Mutating a minibinder against a DinB family protein

The target is a DinB family protein from Flavobacteriaceae.

Target sequence: MEKLFDLILKNRSILHNHLQNTPKEKLFEIPKGFNNNIWWNIAHIVVSEQLLIYGLSGQPLVAPQDLVEKYRKGTKPNGVPSDAEIELVSELMFSLPKKTAEDYKAGVFDSFKPYATSLKIELNSVEDAIAYDLLHEGIHLGTITALKKVLERNS

Starting binder sequence: SSSSSDDDLLKLLEAMALFFELFEKLSDEDQEGFLRALQRIMNGEDDDDDDFFDEDASSSSSSSSMSPEARRALAAFLRSPREAMDAISRSQ

Computed backbone of the complex, before any changes:
């Protein structure tokens, strides 16, 4: 499990670079025919880790509830986030998976609610959820890169 | 063991690399269709997402705006994440 947490943290470095190095206008632009933007995908990665691991384990989320409800599966962008919200997500992208790794070693995730993901993958343990989170984050990281290419072609 | 974890990581990296390879080969119009379809599947908005896991469902009306090439590229990509999860589950 230690290697999976290390990989999640490496992905968060890549995620942070997308946040810092993408012009603000491009972060929030919703390309024609799409329901979300680069920013939504960044925040979605951060809150989905909480739902997959803490939520399915019946544990209180560490992330603020209002942030989770704003960016969870099934949501779409509603306005431009404040600078404070951007800064919060930038901090949480590192602090949350570190806290998750600590809580896992401490045995906090002692029960789990089986769940079928939208990719039709069944999760039956917190270990399954952690592995799926790594895959899920990678797919959304790939989506961010692809959205950047679409936006660059249209500019 | 660590070797099994390294094999699972390789499969995940291959799935990510496959995404970019398939995307780059598509026309501009097909790239937009590919991204729109992927976003719907990941967000749970499209009941027709089963069509991308079933190769005989190539003529779905919900995918008529996306070329067969883009549809095949998306289906190939989605199979790779499943293979990565299967490998991780077996190493548990």
């Amino acid at each position: 499990m230690e290697k999976l947490f290390d990989l999640i943290l490496k992905n968060r470095s890549i995620l942070h670079n997308h946040l810092q190095n993408t012009p603000k206008e491009k972060l929030f632009e919703i390309p024609k025919g799409f329901n979300n933007n680069i920013w939504w995908n960044i925040a979605h990665i951060v809150v989905s880790e909480q739902l997959l691991i803490y939520g399915l384990s019946g544990q209180p989320l560490v992330a603020p509830q209002d942030l989770v409800e704003k960016y969870r599966k099934g949501t779409k962008p509603n306005g431009v986030p404040s600078d404070a919200e951007i800064e919060l997500v930038s901090e949480l992208m590192f602090s949350l998976p570190k806290k998750t790794a600590e809580d896992y070693k401490a045995g906090v995730f002692d029960s789990f609610k089986p769940y079928a993901t939208s990719l039709k993958i069944e999760l039956n343990s917190v270990e399954d959820a952690i592995a799926y989170d790594l895959l899920h984050e990678g797919i959304h990281l790939g989506t961010i890169t692809a959205l950047k290419k679409v936006l660059e072609r249209n500019s | 063991s660590s070797s099994s974890s390294d094999d699972d990581l390789l499969k995940l990296l291959e799935a990510m690399a496959l995404f970019f390879e398939l995307f780059e080969k598509l026309s501009d119009e097909d790239q937009e269709g590919f991204l729109r379809a992927l976003q719907r599947i990941m967000n749970g908005e499209d009941d027709d997402d089963d069509d991308f896991f079933d190769e005989d469902a190539s003529s779905s009306s919900s995918s008529s705006s996306m070329s067969p090439e883009a549809r095949r590229a998306l289906a190939a990509f989605l199979r790779s994440p499943r293979e990565a999860m299967d490998a991780i589950s077996r190493s548990q």

All structures and binding effects described here are computed predictions, not measurements.

1. Once F23->Y + L35->I + R36->Y is made, the predicted interaction is weaker than that of the parent sequence, the best design so far. In the parent, binder F23 and L35 rest against target A146, while L35 and R36 meet target F34. The mutant cannot be placed reliably, so no single mutation can be blamed, and the parent stays.

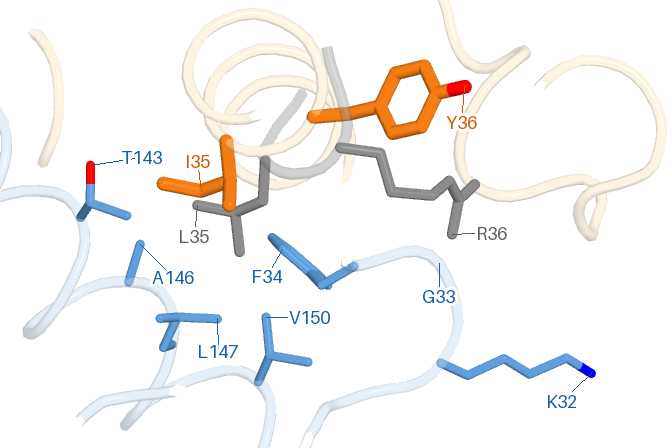
L35->I and R36->Y near target F34, A146 and L147, with old side chains gray, new ones orange and target residues blue. Here and below, any dashes link polar atoms that lie close in one sampled model; the description keeps to bonds found in a majority of the models.

2. Where D28->P is made, predicted affinity climbs. Binder D28 forms a salt bridge with target R153; proline gives that up but still leans on the arginine. Position 28 sits at the start of helix 2, where proline is often comfortable, so a steadier helix may outweigh the lost charge pair. This mutant becomes the parent sequence.

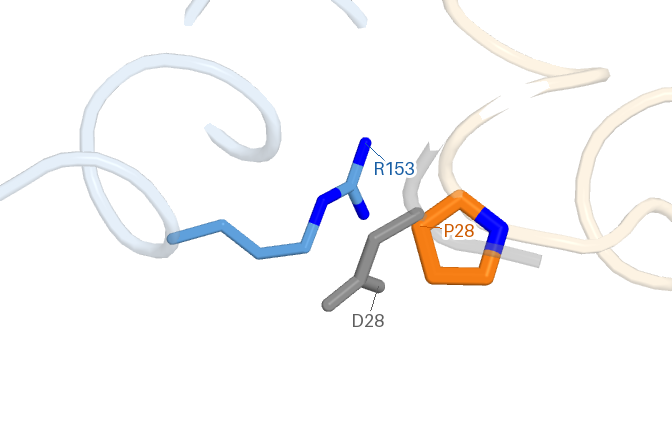
D28->P beside target R153.

3. Carrying M85->Q, the binder is greatly impaired in predicted binding. Its M85, on helix 3, lies in a largely hydrophobic patch formed by target I121, A131, Y132 and L135, with D128 alongside. The mutant has no dependable placement and is dropped. Glutamine is close to methionine in size, so its polar amide is the likely problem.

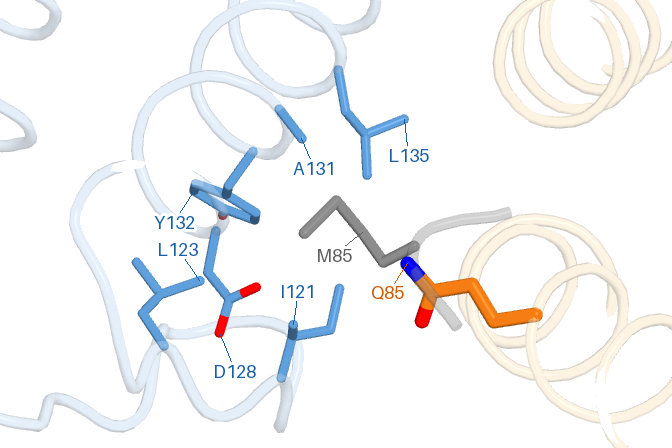
M85->Q, overlaid on the parent's pose, among target I121, A131, Y132 and L135.

4. Under L12->I + M16->N, the modelled interface becomes stronger. On binder helix 1, I12 keeps leucine's contacts with target L134 and L135 and adds A131, while N16 stays over target G138 but lets go of L135. Isoleucine may fit this nonpolar surface better, though the two effects cannot be separated. Both mutations are carried forward.

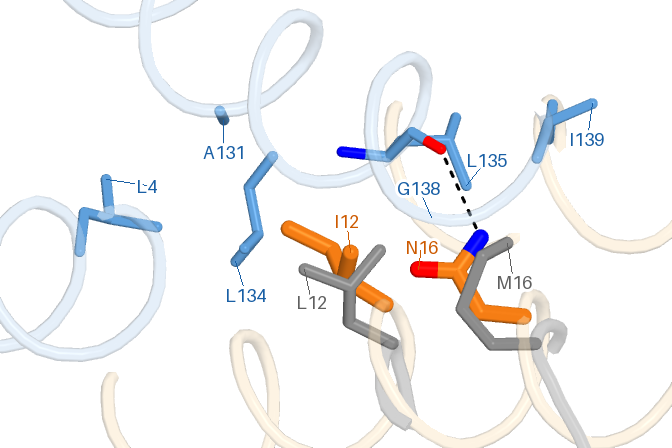
L12->I and M16->N facing target A131, L134, L135 and G138.

5. Once M42->Y + M85->A is made, the predicted interaction is severely undermined. Binder M42, on helix 2, nestles against target L119, H136 and I139, and its backbone hydrogen-bonds to S118. Tyrosine may crowd that site, while alanine probably leaves the patch around binder position 85 underfilled. The mutant's position is uncertain, and neither mutation is kept.

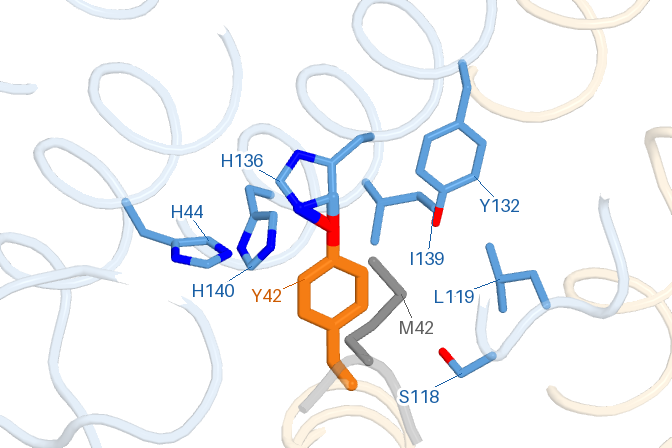
M42->Y near target S118, L119, H136 and I139.

6. Where N16->S + F53->L is made, computed affinity slips. Serine still covers target G138, but leucine in the binder's loop loses the hold F53 had on target L119 and K120, and the salt bridge from binder D50 to K120 goes too. New hydrogen bonds from binder R36 and R82 to the target backbone apparently do not compensate. The parent sequence stands.

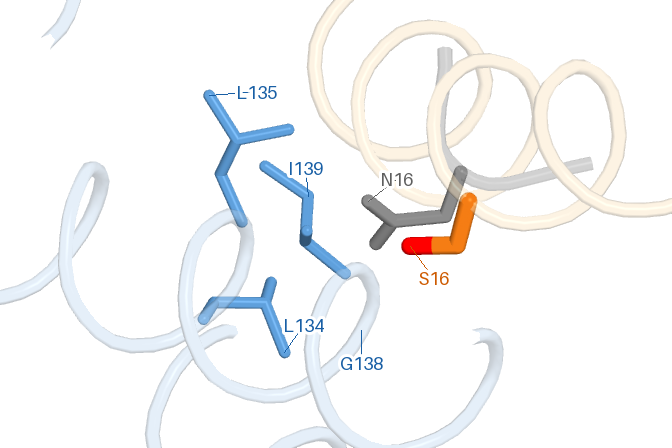
N16->S opposite target G138 and I139.

7. Carrying Q31->L + E32->Q, the binder is predicted to bind far worse. In the parent's helix 2, Q31 hydrogen-bonds to target R153 and E32 lies against target F34 and V150. The mutant finds no convincing arrangement and is discarded. Removing both a hydrogen-bond acceptor and a negative charge near an arginine is a plausible cause.

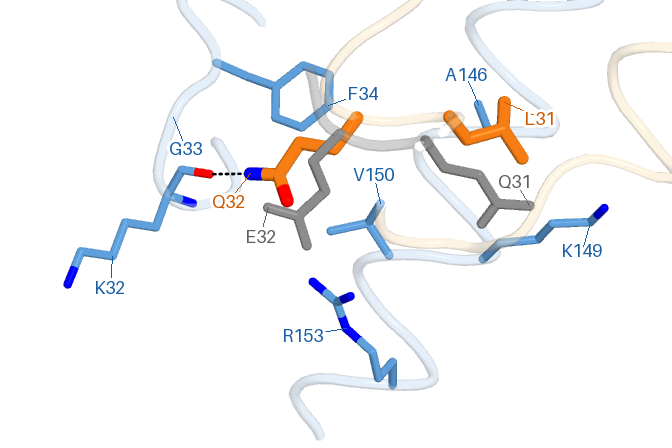
Q31->L and E32->Q near target F34, V150 and R153.

8. Under R36->K, the predicted interface becomes much weaker. Lysine keeps the charge and meets the same target loop residues, G33 and F34, while far away binder M85 loses touch with target D128. Arginine's flat guanidinium may suit this loop better, but the contacts do not explain so large a drop. R36 is retained.

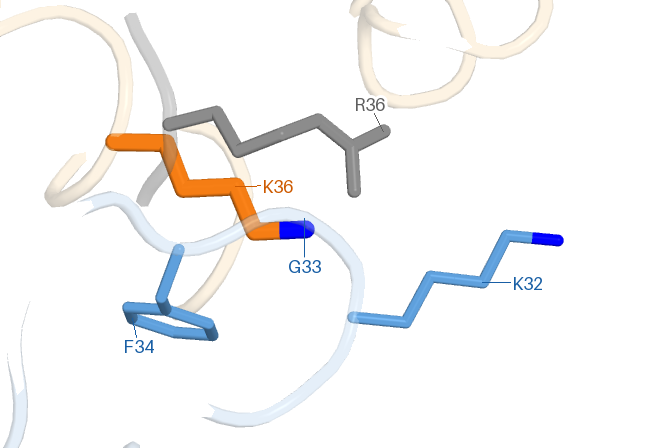
R36->K beside target G33 and F34.

9. Once Q39->M + M42->W is made, the modelled interaction is undermined. Binder M39 trades glutamine's hydrogen bond to target N36 for packing against F34, N36 and L147. Binder W42 additionally reaches target Y132 and H140 but loses the backbone hydrogen bond to S118. The extra nonpolar contact seems not to repay the lost polar bonds, and the parent stays.

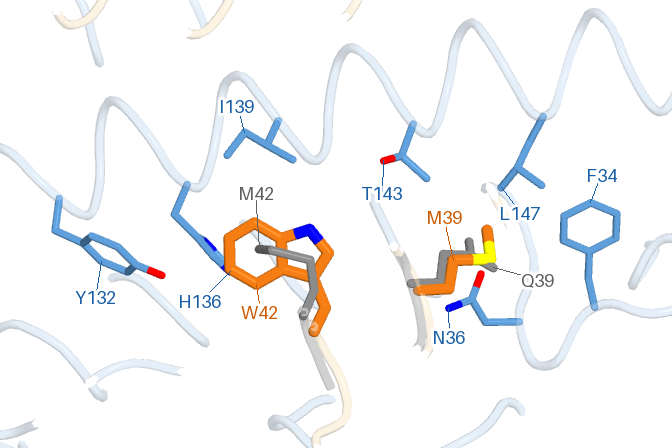
Q39->M and M42->W among target F34, N36, Y132, H136 and L147.

10. Where L38->I + S89->K is made, expected affinity rises. Binder position 38 only grazes the target either way. On helix 3, S89 hardly reaches target D128, whereas lysine lies along it and hydrogen-bonds to the backbone of target E122. A long, positive side chain plausibly suits this acidic edge, though it is not tested alone. Binder F20 also picks up target K149, and both mutations join the parent sequence.

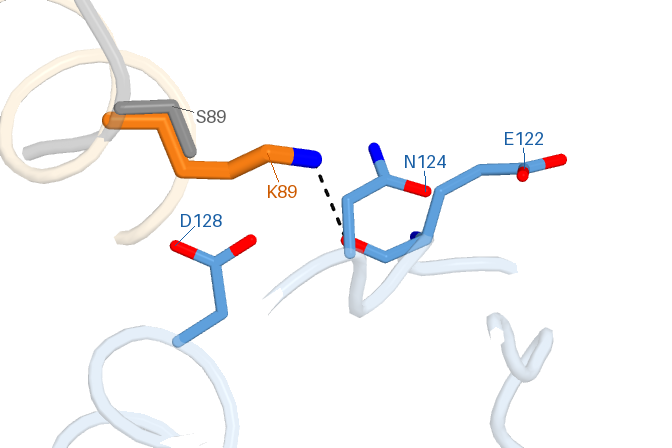
S89->K near target E122, N124 and D128.

11. Carrying S1->D + Q31->V, the binder is badly impaired in computed binding. Its S1 has no persistent target contact in the parent, while valine cannot reproduce the hydrogen bond from Q31 to target R153. As in mutant 7, no trustworthy complex emerges, which casts suspicion on position 31 without isolating it. The mutant is set aside.

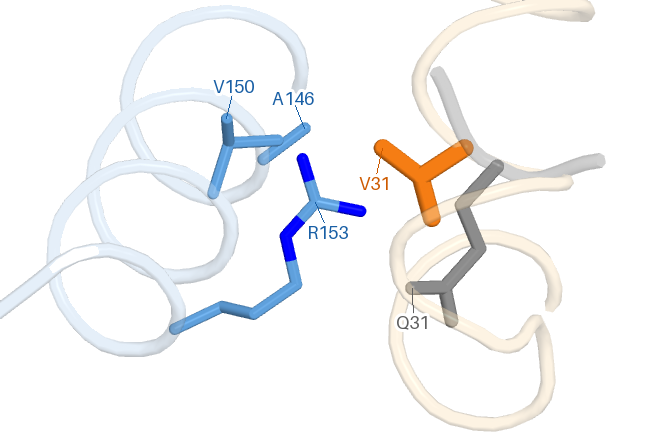
Q31->V near target A146, V150 and R153.

12. Under E32->D + D49->I, the predicted interface is about as strong as before. Binder D32 keeps target F34, loses V150 and forms a salt bridge with R153. In the binder's loop, I49 settles on target L119 and K120, where aspartate made no lasting contact, but binder P81 loses L119. Gains and losses may cancel, and the parent is unchanged.

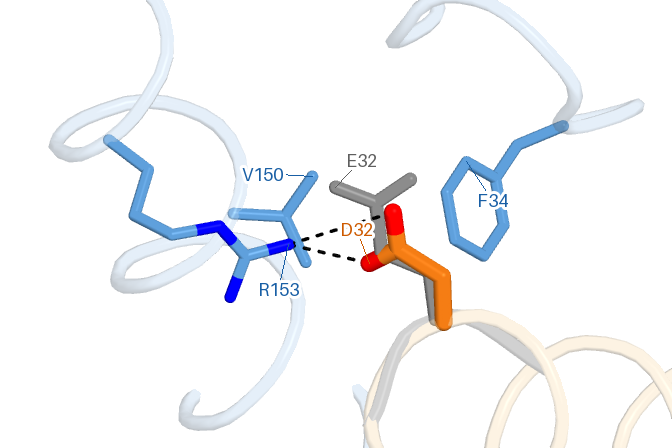
E32->D near target F34, V150 and R153.

13. Once Q39->R + E45->D + R82->K is made, the predicted interaction is sharply weakened. Binder R39 loses the hydrogen bond to target N36, D45 no longer brushes target N35, and K82 only skims target I121, where arginine sat firmly. The whole binder shifts, pulling its L35 off target L147 and breaking the bond from its M42 backbone to S118. The damage cannot be assigned to one mutation, and none is kept.

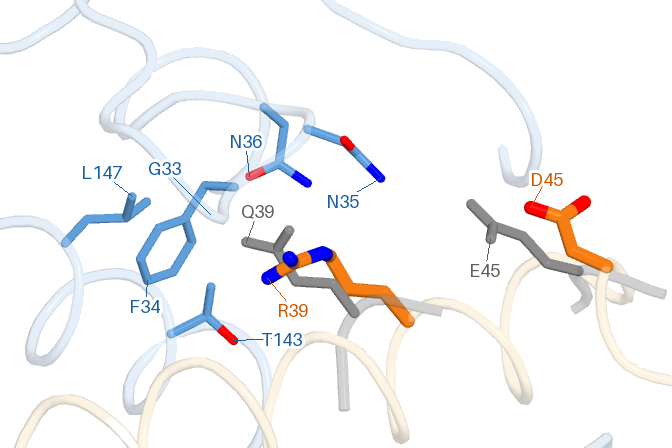
Q39->R and E45->D near target F34, N35 and N36.

14. Where L78->Y + M85->R is made, modelled affinity falls steeply. Binder L78 has only a glancing contact with target L119, whereas arginine at 85 would bring a charge into the hydrophobic patch around target I121 and Y132. The mutant's docking is unresolved, as with glutamine and alanine there, which again points to the loss of methionine. The parent sequence holds.

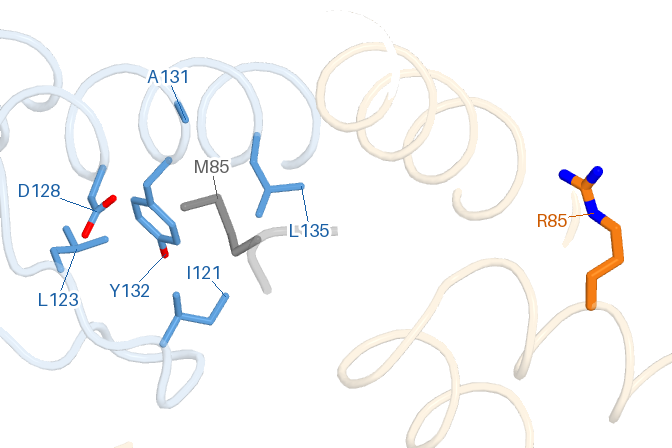
M85->R, overlaid on the parent's pose, among target I121, A131, Y132 and L135.

15. Carrying F19->A + R82->F, the binder is heavily impaired in expected binding. Its F19 covers target I139, G142 and T143, which alanine no longer holds, and other helix 1 contacts rearrange. Binder F82 keeps target I121 and adds K120, and binder K89 gains a salt bridge to target D128, yet the mutant is dropped. Glycine leaves room on the target helix that probably needs a large side chain to fill it.

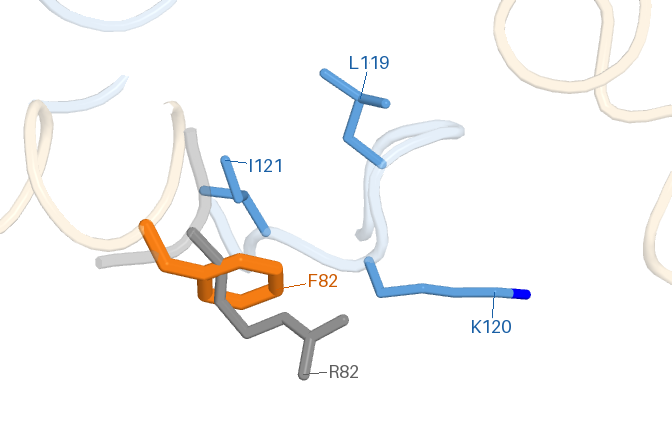
R82->F beside target L119, K120 and I121.

16. Under E32->D + P81->I + Q92->N, the computed interface becomes stronger. Binder D32 again pairs with target R153. On helix 3, I81 keeps target L135 and exchanges L119 for I139, while the terminal N92 rests on target E127 and hydrogen-bonds to D128, both of which glutamine only brushed. Binder I41 also gains a backbone hydrogen bond to target S118. Since D32 brought no net gain in mutant 12, the other two may matter more, perhaps partly by removing a proline from within a helix. All three are carried forward.

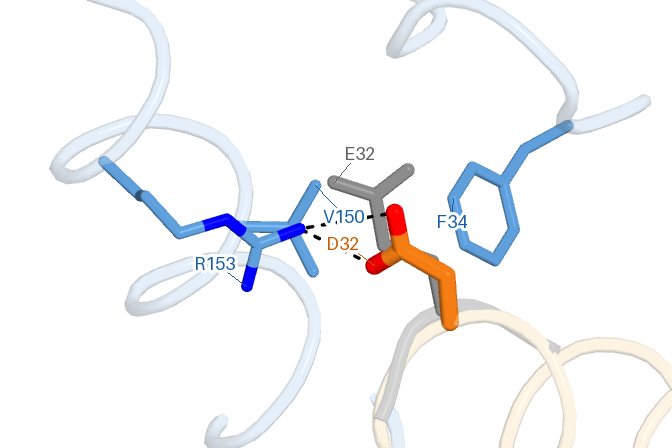
E32->D with target F34, V150 and R153.

17. Once D7->E is made, the predicted interaction is essentially preserved. Neither acid at this position on binder helix 1 engages the target steadily, so the extra methylene probably has little to act on. The parent sequence is kept.

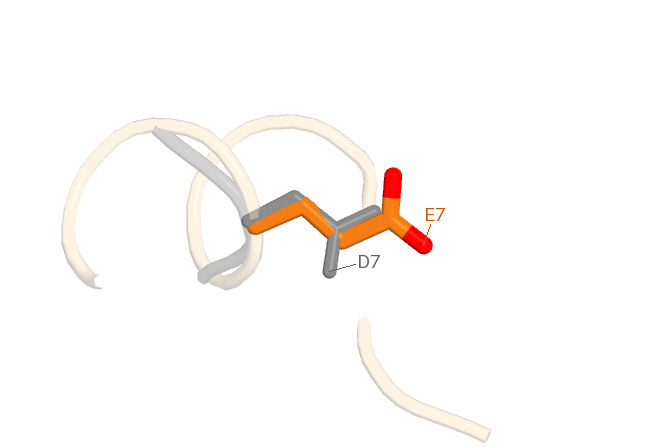
D7->E, with no target residue close enough to be drawn.

The best design overall is mutant 16, which carries L12->I + M16->N + D28->P + E32->D + L38->I + P81->I + S89->K + Q92->N. It is predicted to bind far better than the starting design, and its interface is modelled with confidence.

Final binder sequence: SSSSSDDDLLKILEANALFFELFEKLSPEDQDGFLRAIQRIMNGEDDDDDDFFDEDASSSSSSSSMSPEARRALAAFLRSIREAMDAIKRSN

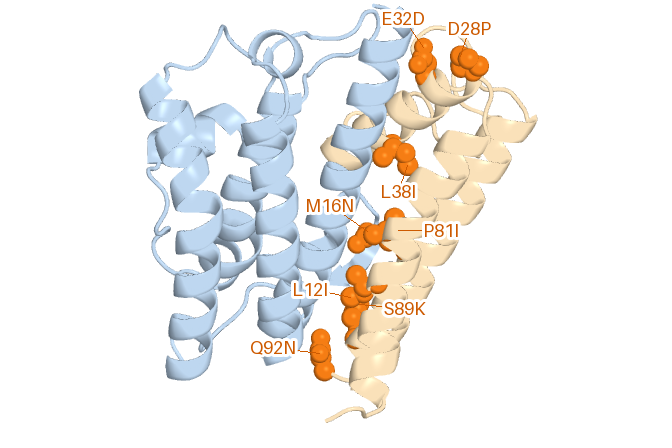
The final complex, with the target pale blue, the binder pale orange and side chains that differ from the start as orange spheres.

The predictions favor a binder that covers the target helix from A131 to L147 with nonpolar side chains: isoleucine at binder positions 12 and 81, phenylalanine at 19, 20 and 23, leucine at 35, and methionine at 42 and 85. The evidence is clearest for binder M85, against target I121, A131, Y132 and L135, and for binder R36, beside target F34, since a single replacement at either is very costly.

Around that core, the predictions favor polar partners: binder Q31 and D32 for target R153, Q39 for target N36, and K89 and N92 for the acidic edge around target D128. Proline suits the start of binder helix 2, even at the price of a salt bridge.

They argue against a polar, charged or tiny residue at binder position 85 and against lysine at 36. With less certainty, because these mutations come in combinations, they also disfavor aliphatic residues at 31, aromatics at 42, shrinking F19 and giving up the hydrogen bond of Q39.